Editing a minibinder against a Flavobacteriaceae histidine kinase

The target is a histidine kinase from Flavobacteriaceae, possibly a single domain of it.

Target sequence: MDKPSLIYINKLSNGDEAFFKRLINVINIEFPQEKELYYYNINTNKYDIAADSVHKLKHKISILSFETGYQIASQHEDNLRAGNNTLAEEFDRVLILITKFLISL

Starting binder: MSSFFADDDDDDDDLEELQRISDVLDEKFVAFVRYAAEIHESDHHHDHDHDDDEYVDARRRRIRRILKPLLEARDMVQSAQRKARRRR

In silico complex, binder last:
Amino acid sequence: MDKPSLIYINKLSNGDEAFFKRLINVINIEFPQEKELYYYNINTNKYDIAADSVHKLKHKISILSFETGYQIASQHEDNLRAGNNTLAEEFDRVLILITKFLISL
Amino acid sequence: MSSFFADDDDDDDDLEELQRISDVLDEKFVAFVRYAAEIHESDHHHDHDHDDDEYVDARRRRIRRILKPLLEARDMVQSAQRKARRRR
Repeated sequence: MDKPSLIYINKLSNGDEAFFKRLINVINIEFPQEKELYYYNINTNKYDIAADSVHKLKHKISILSFETGYQIASQHEDNLRAGNNTLAEEFDRVLILITKFLISL
Repeated sequence: MSSFFADDDDDDDDLEELQRISDVLDEKFVAFVRYAAEIHESDHHHDHDHDDDEYVDARRRRIRRILKPLLEARDMVQSAQRKARRRR
């Protein structure tokens, strides 16, 4: 499994430090909130609502250039909307990797 | 997302509309970030075009110019959502 990175954010920012910091701040504020909501809905078996959270988290995964995480998130979202949680453990690992990455910044 | 079917409350209608706008803004924001990151791979994947750096830099600058107002719009929608929630 590859890792989250700042490759996309660095390429886009291209030395614009204010823009870079703004993107990082958006992710640092929003990712934990979206993760908390996801787990609330998973743990209460509200898979259709949890899928909405996965969709928002998928945006953050994409911005962090985490390609395998994005593929897992996409399939997990589809699975949840179909009523199954087959990829829940794989998605947990994706979220753990992102959490660790954001802390390391 | 919760919503009420108490249809006379403008705040509930406002929150639903603000949520739809927020979703669109998020989707466009992500699309621009991915587009900017993938310019080199889609347009000049071969590594031997000596004009690639200036071309890519110019396109990324244009995308940053689009994204800055888009981020401001996201902030405004989020602020309006907080305001509408307080009125509930």

All structures here are predicted, and every verdict on binding is computed from them rather than measured.

The first mutant is V30W. In the binder's first helix, V30 rests against the target's H59 and I63. The edit is expected to make little difference, and the parent sequence stays. Tryptophan keeps both contacts and reaches the target's V26 and K60, but the binder's F29 and V33 each lose a hydrophobic contact, so gains and losses may cancel.

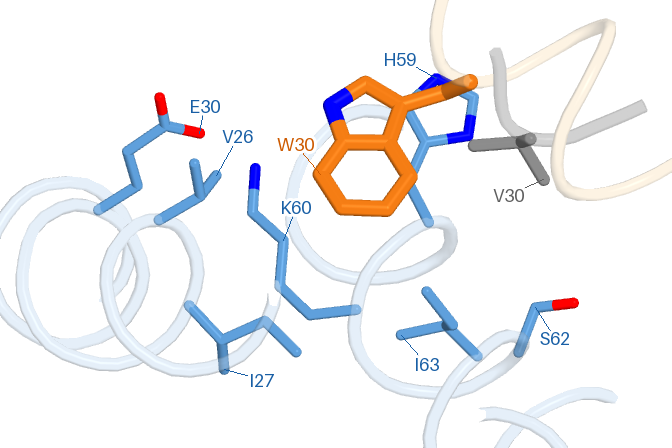
V30W near the target's V26, H59, K60 and I63, with the old side chain gray, the new one orange and target residues blue. Only one of the repeated predictions is pictured each time, with dashes for its possible hydrogen bonds; the text goes by what most predictions agree on, which may be fewer bonds.

Next comes E27R+R64I. The binder's E27 only grazes the target's H55 and H59. R64, in the second helix, lies across the target's L12, S13, D16 and F19, hydrogen bonds to the backbone of L12 and S13, and forms a salt bridge with D16. The pair is expected to hurt badly. R27 remains peripheral, while I64 touches only the target's L12 and N14. The loss of arginine's polar network is the likelier cause, though the edits are not separated.

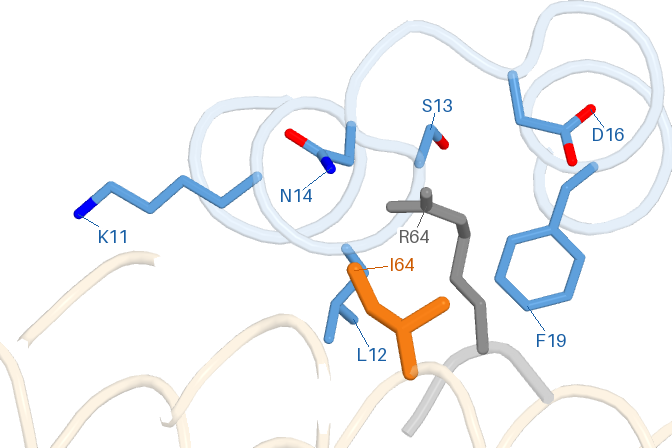
R64I beside the target's L12, S13, N14, D16 and F19.

V30L returns to the valine that contacts the target's H59 and I63. This edit is expected to hurt. Leucine keeps H59 but loses I63. Since the much larger tryptophan is tolerated and retains I63, the trouble probably lies in shape rather than size.

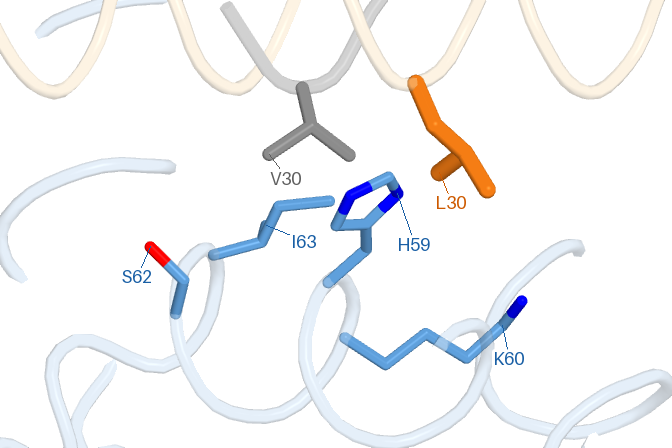
V30L with the target's H59, K60, S62 and I63.

R60I changes a second-helix arginine that lies against the target's K11, placing two positive charges together. The substitution is expected to help, and it enters the parent sequence. Isoleucine packs against the target's L12, and the binder's H40 and D57 pick up contacts with the target's K11 and N14, respectively. The likely benefit is that a repulsion gives way to a hydrophobic contact.

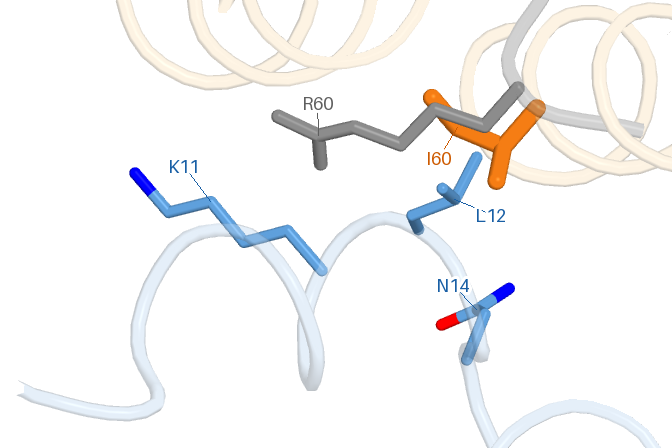
R60I near the target's K11, L12 and N14.

A37K lengthens a first-helix alanine that sits against the target's Y8. It is expected to hurt, so alanine stays. Lysine keeps the Y8 contact, adds a backbone hydrogen bond there and forms a salt bridge with the target's E67. Elsewhere, however, the binder's V30, D57 and R64 lose contacts with the target's I63, N14 and L12, respectively. In this setting, accommodating lysine may cost more than its new bonds return.

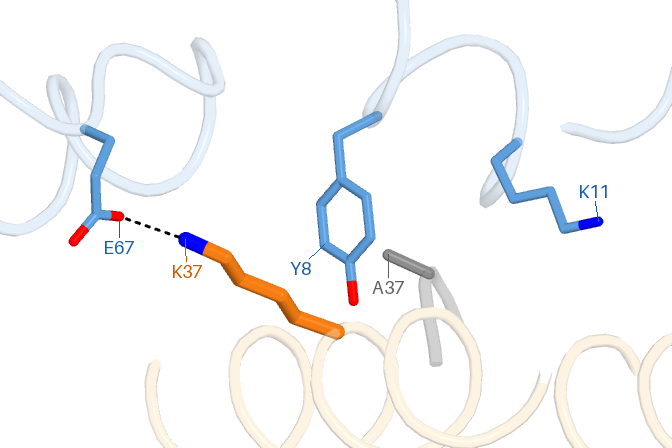
A37K with the target's Y8, K11 and E67.

L67P+L71I alters two leucines of the second helix. L67 contacts the target's L12 and F19, and L71 contacts its F19 and R22. The mutant is expected to hurt severely, and no reliable bound arrangement emerges. Proline lacks a backbone amide hydrogen and tends to disrupt helices, making it the natural suspect, but isoleucine could also fit poorly against F19.

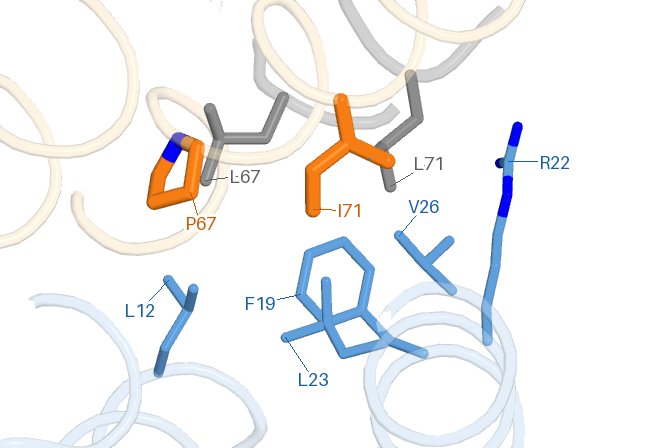
L67P+L71I laid onto the parent's pose, near the target's L12, F19, R22 and L23.

In H40F, the binder gives up a histidine that leans on the target's K11. The change is expected to hurt. Phenylalanine touches both Y8 and K11 on the target, but the binder's V30, V33 and D57 lose contacts. A larger, wholly nonpolar ring may sit less comfortably here and disturb the fit elsewhere.

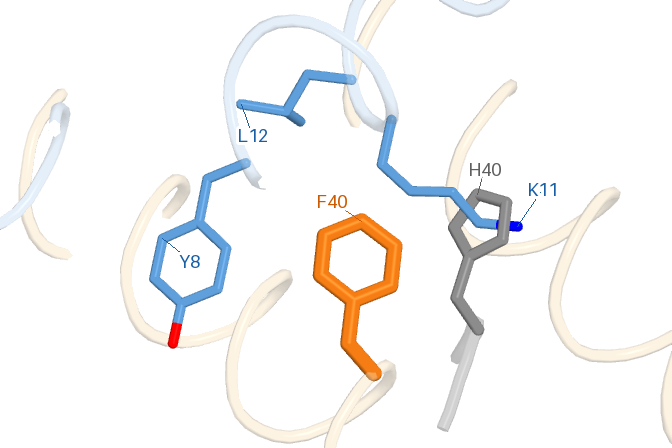
H40F beside the target's Y8, K11 and L12.

R64E reverses the charge of the arginine that spans the target's L12, S13, D16 and F19. The reversal is expected to hurt greatly, and the binder's placement becomes too uncertain to read contacts from. Glutamate would presumably repel the target's D16, and it cannot donate hydrogen bonds to backbone carbonyls as arginine does.

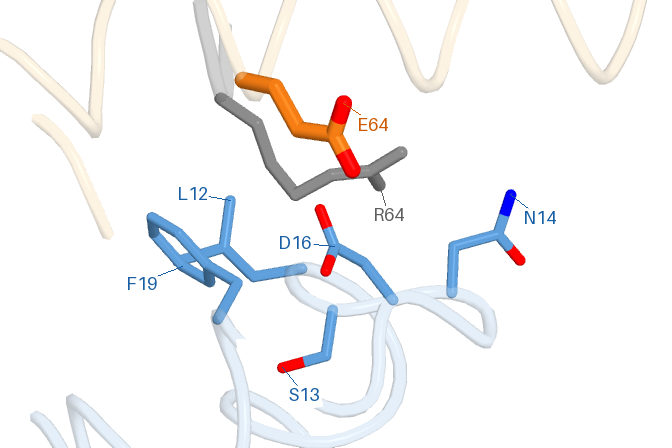
R64E laid onto the parent's pose, with the target's L12, S13, D16 and F19.

R34E makes the same substitution in the first helix, where R34 hydrogen bonds to the target's S62 and pairs with its E67. This mutant is expected to hurt a great deal. The new glutamate has neither interaction and lies against the target's H59 instead. A plausible reading is that negative charge is unwelcome near the acidic E67.

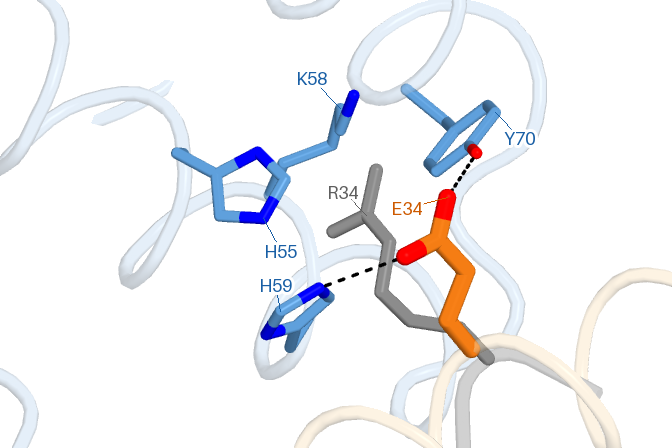
R34E with the old binder laid onto the new pose, near the target's H55, K58, H59 and Y70.

R64S shortens the arginine that bonds to the target's backbone at L12 and S13 and reaches its D16 and F19. It is expected to hurt heavily. Serine retains a hydrogen bond to the L12 backbone, but the salt bridge and packing disappear. Polarity alone seems insufficient, and the position probably needs length and positive charge.

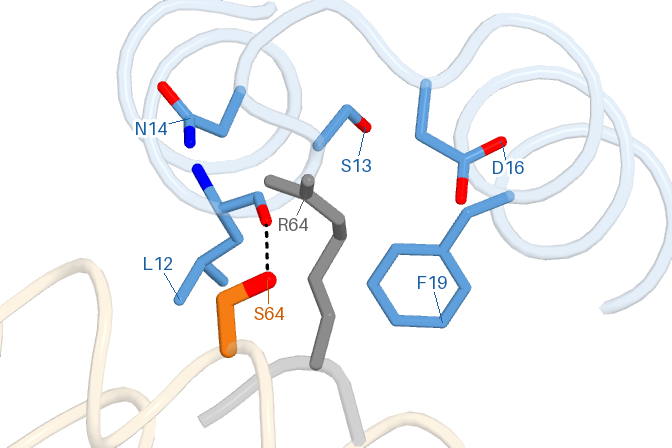
R64S with the target's L12, S13, D16 and F19.

E41D+R64K combines two conservative edits. The binder's E41 is only loosely in touch with the target's K11, while R64 holds the target's L12, S13, D16 and F19. Together they are expected to neither help nor hurt, and neither is kept. D41 forms a salt bridge with K11. K64 preserves the packing on L12 and F19, the backbone bond to S13 and the salt bridge with D16. That supports the case for a long cation at position 64, although D41 could be masking a cost.

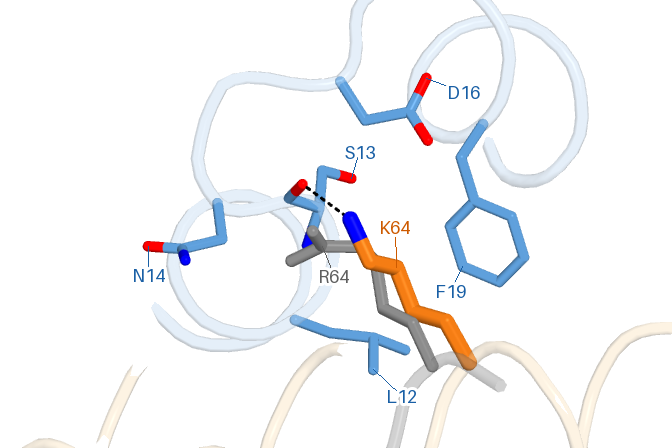
R64K beside the target's L12, S13, D16 and F19.

L71E+E72N changes a leucine that packs against the target's F19 and R22, along with a glutamate that just brushes R22. The combination is expected to hurt sharply, and it yields no trustworthy complex. Putting a carboxylate against the ring of F19 is the more likely problem, even with R22 nearby, but the two edits cannot be judged individually.

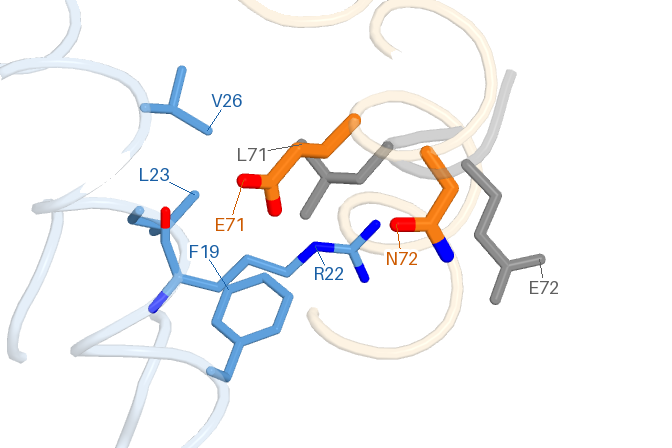
L71E+E72N laid onto the parent's pose, near the target's F19, R22, L23 and V26.

D57R replaces a second-helix aspartate that hydrogen bonds to the target's N14. No appreciable change is expected, and the parent sequence is retained. Arginine makes only glancing contact with N14, which suggests that the hydrogen bond contributes little.

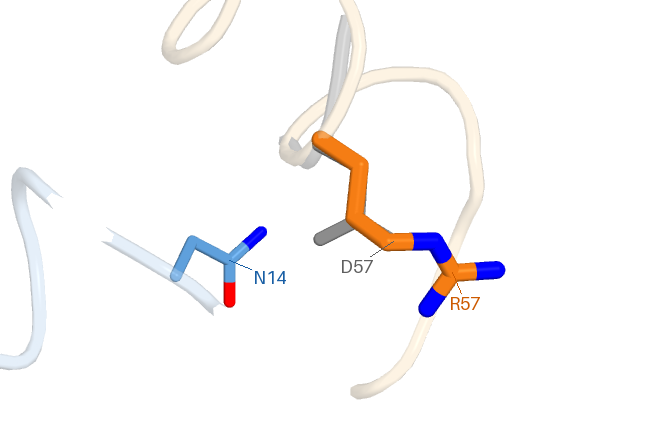
D57R next to the target's N14.

R34L puts a nonpolar residue in place of the arginine bonded to the target's S62 and E67. This edit is expected to help and joins R60I in the parent sequence. Leucine packs against the target's Y8, while the binder's V33 moves from Y8 to the target's L12. Hydrophobic packing apparently outweighs the two polar bonds. Glutamate loses those same bonds, so its poor showing probably reflects what it introduces more than what it removes.

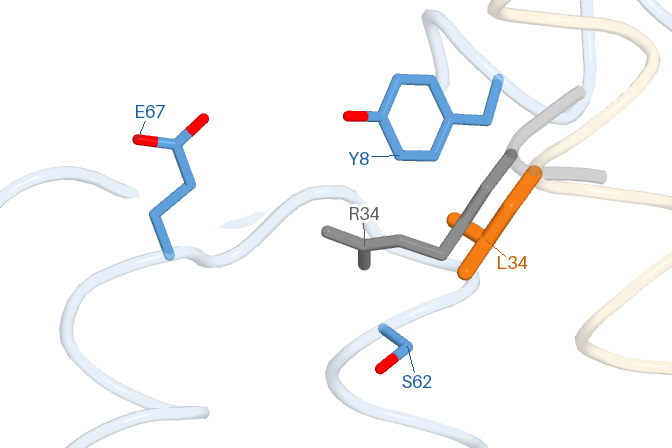
R34L with the target's Y8, S62 and E67.

M1S changes the binder's first residue, which lies in a loop and has no persistent contact with the target. The expected effect is negligible, so methionine remains. Serine makes no lasting contact either, which probably explains the indifference.

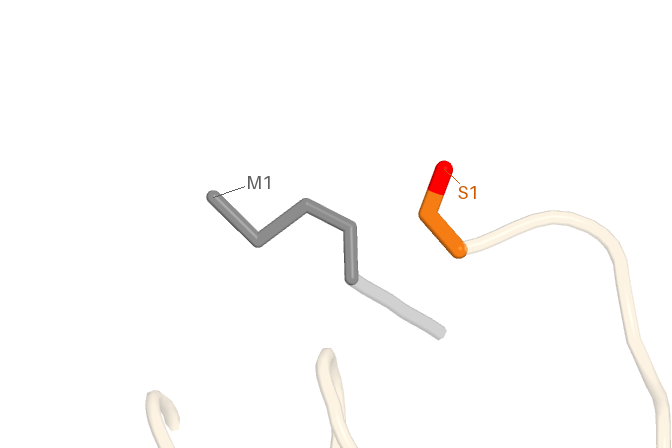
M1S with the old binder laid onto the new pose and no target residue close enough to draw.

Q78R edits a second-helix glutamine that hydrogen bonds to the target's E30. It is expected to leave binding about the same and is not adopted. Arginine lies against E30 and forms a salt bridge with it. Trading one polar interaction for another may gain little when water competes for both.

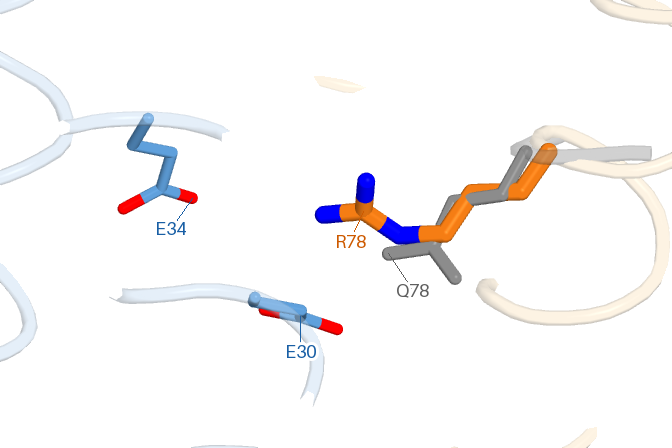
Q78R near the target's E30 and E34.

H40F is now made in the parent sequence containing L34, where the histidine both contacts the target's K11 and hydrogen bonds to its backbone. Here the edit is expected to hurt badly. Phenylalanine still touches K11 but cannot make the hydrogen bond. Having that bond to lose may explain why the penalty is larger than before.

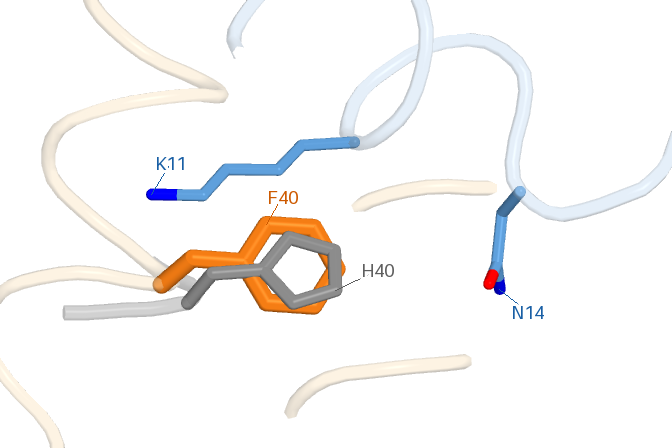
H40F beside the target's K11 and N14.

A37K+R74Y makes one edit in each helix. The binder's A37 touches the target's Y8, while R74 forms a salt bridge with the target's E30 but also lies near its positively charged K60. The pair is expected to help, and both edits enter the parent sequence. The binder shifts on the target. K37 packs against Y8, makes a backbone hydrogen bond there and bonds to the target's S62. Y74 covers the target's V26, I29 and E30 and hydrogen bonds to E30.

Tyrosine plausibly adds packing while removing a repulsion, and this may outweigh the move of the binder's acidic D23 and D26 toward the target's E30. It is tempting to credit tyrosine alone, since A37K by itself is expected to hurt in an earlier parent. That parent still has R34, however, so neither edit is isolated in the present setting.

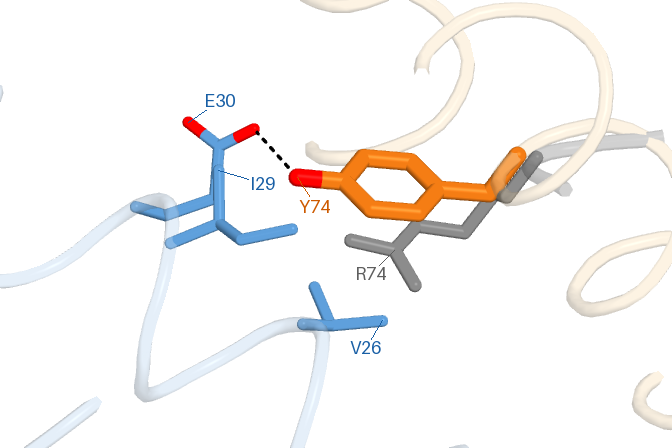
R74Y with the old binder laid onto the new pose, near the target's V26, I29 and E30.

The best design overall is R34L+A37K+R60I+R74Y. It has a confidently predicted interface and is expected to bind far better than the starting binder.

Final binder: MSSFFADDDDDDDDLEELQRISDVLDEKFVAFVLYAKEIHESDHHHDHDHDDDEYVDARIRRIRRILKPLLEAYDMVQSAQRKARRRR

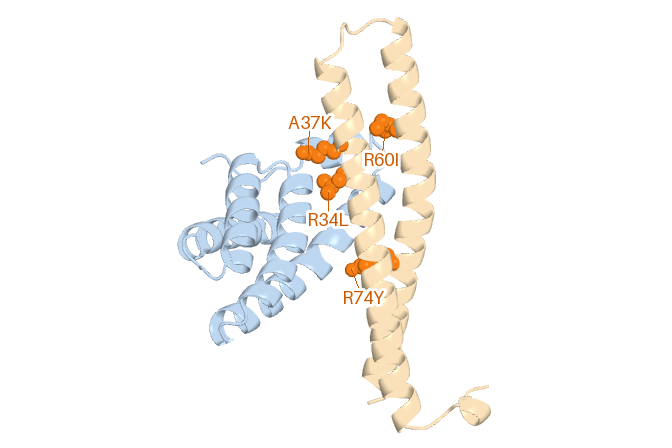
The whole final complex, with the target pale blue, the binder pale orange and the side chains that differ from the start as orange spheres.

For this target, the predictions favor two helices with a hydrophobic contact surface and well-placed polar groups around it. On the binder's first helix, F29, V30, V33 and L34 end up covering the target's L12, L23, V26, H59, K60 and I63. Position 30 accepts valine or tryptophan more readily than leucine, and position 34 prefers leucine to either charged residue tried. Position 40 favors histidine, a ring that can hydrogen bond, beside the target's Y8 and K11. Lysine at 37 is supported only in the company of L34 and Y74.

On the second helix, the predictions favor a long, positive side chain at 64, against the target's loop around L12 to D16. They favor keeping the leucines at 67 and 71 over the target's F19, flanked by salt bridges from the binder's K68 to the target's D16 and from its D75 to the target's R22. Isoleucine is preferred to arginine at 60, although it has no steady contact in the final pose, and tyrosine at 74 appears to suit the target's V26, I29 and E30.

The predictions argue against short or acidic residues at 64, glutamate at 34, phenylalanine at 40 and a positive charge at 60 facing the target's K11. On evidence from paired edits, they also discourage proline at 67 and glutamate at 71. The edits tried at positions 1, 57 and 78 make little predicted difference, and a new salt bridge is no guarantee of a better predicted interface.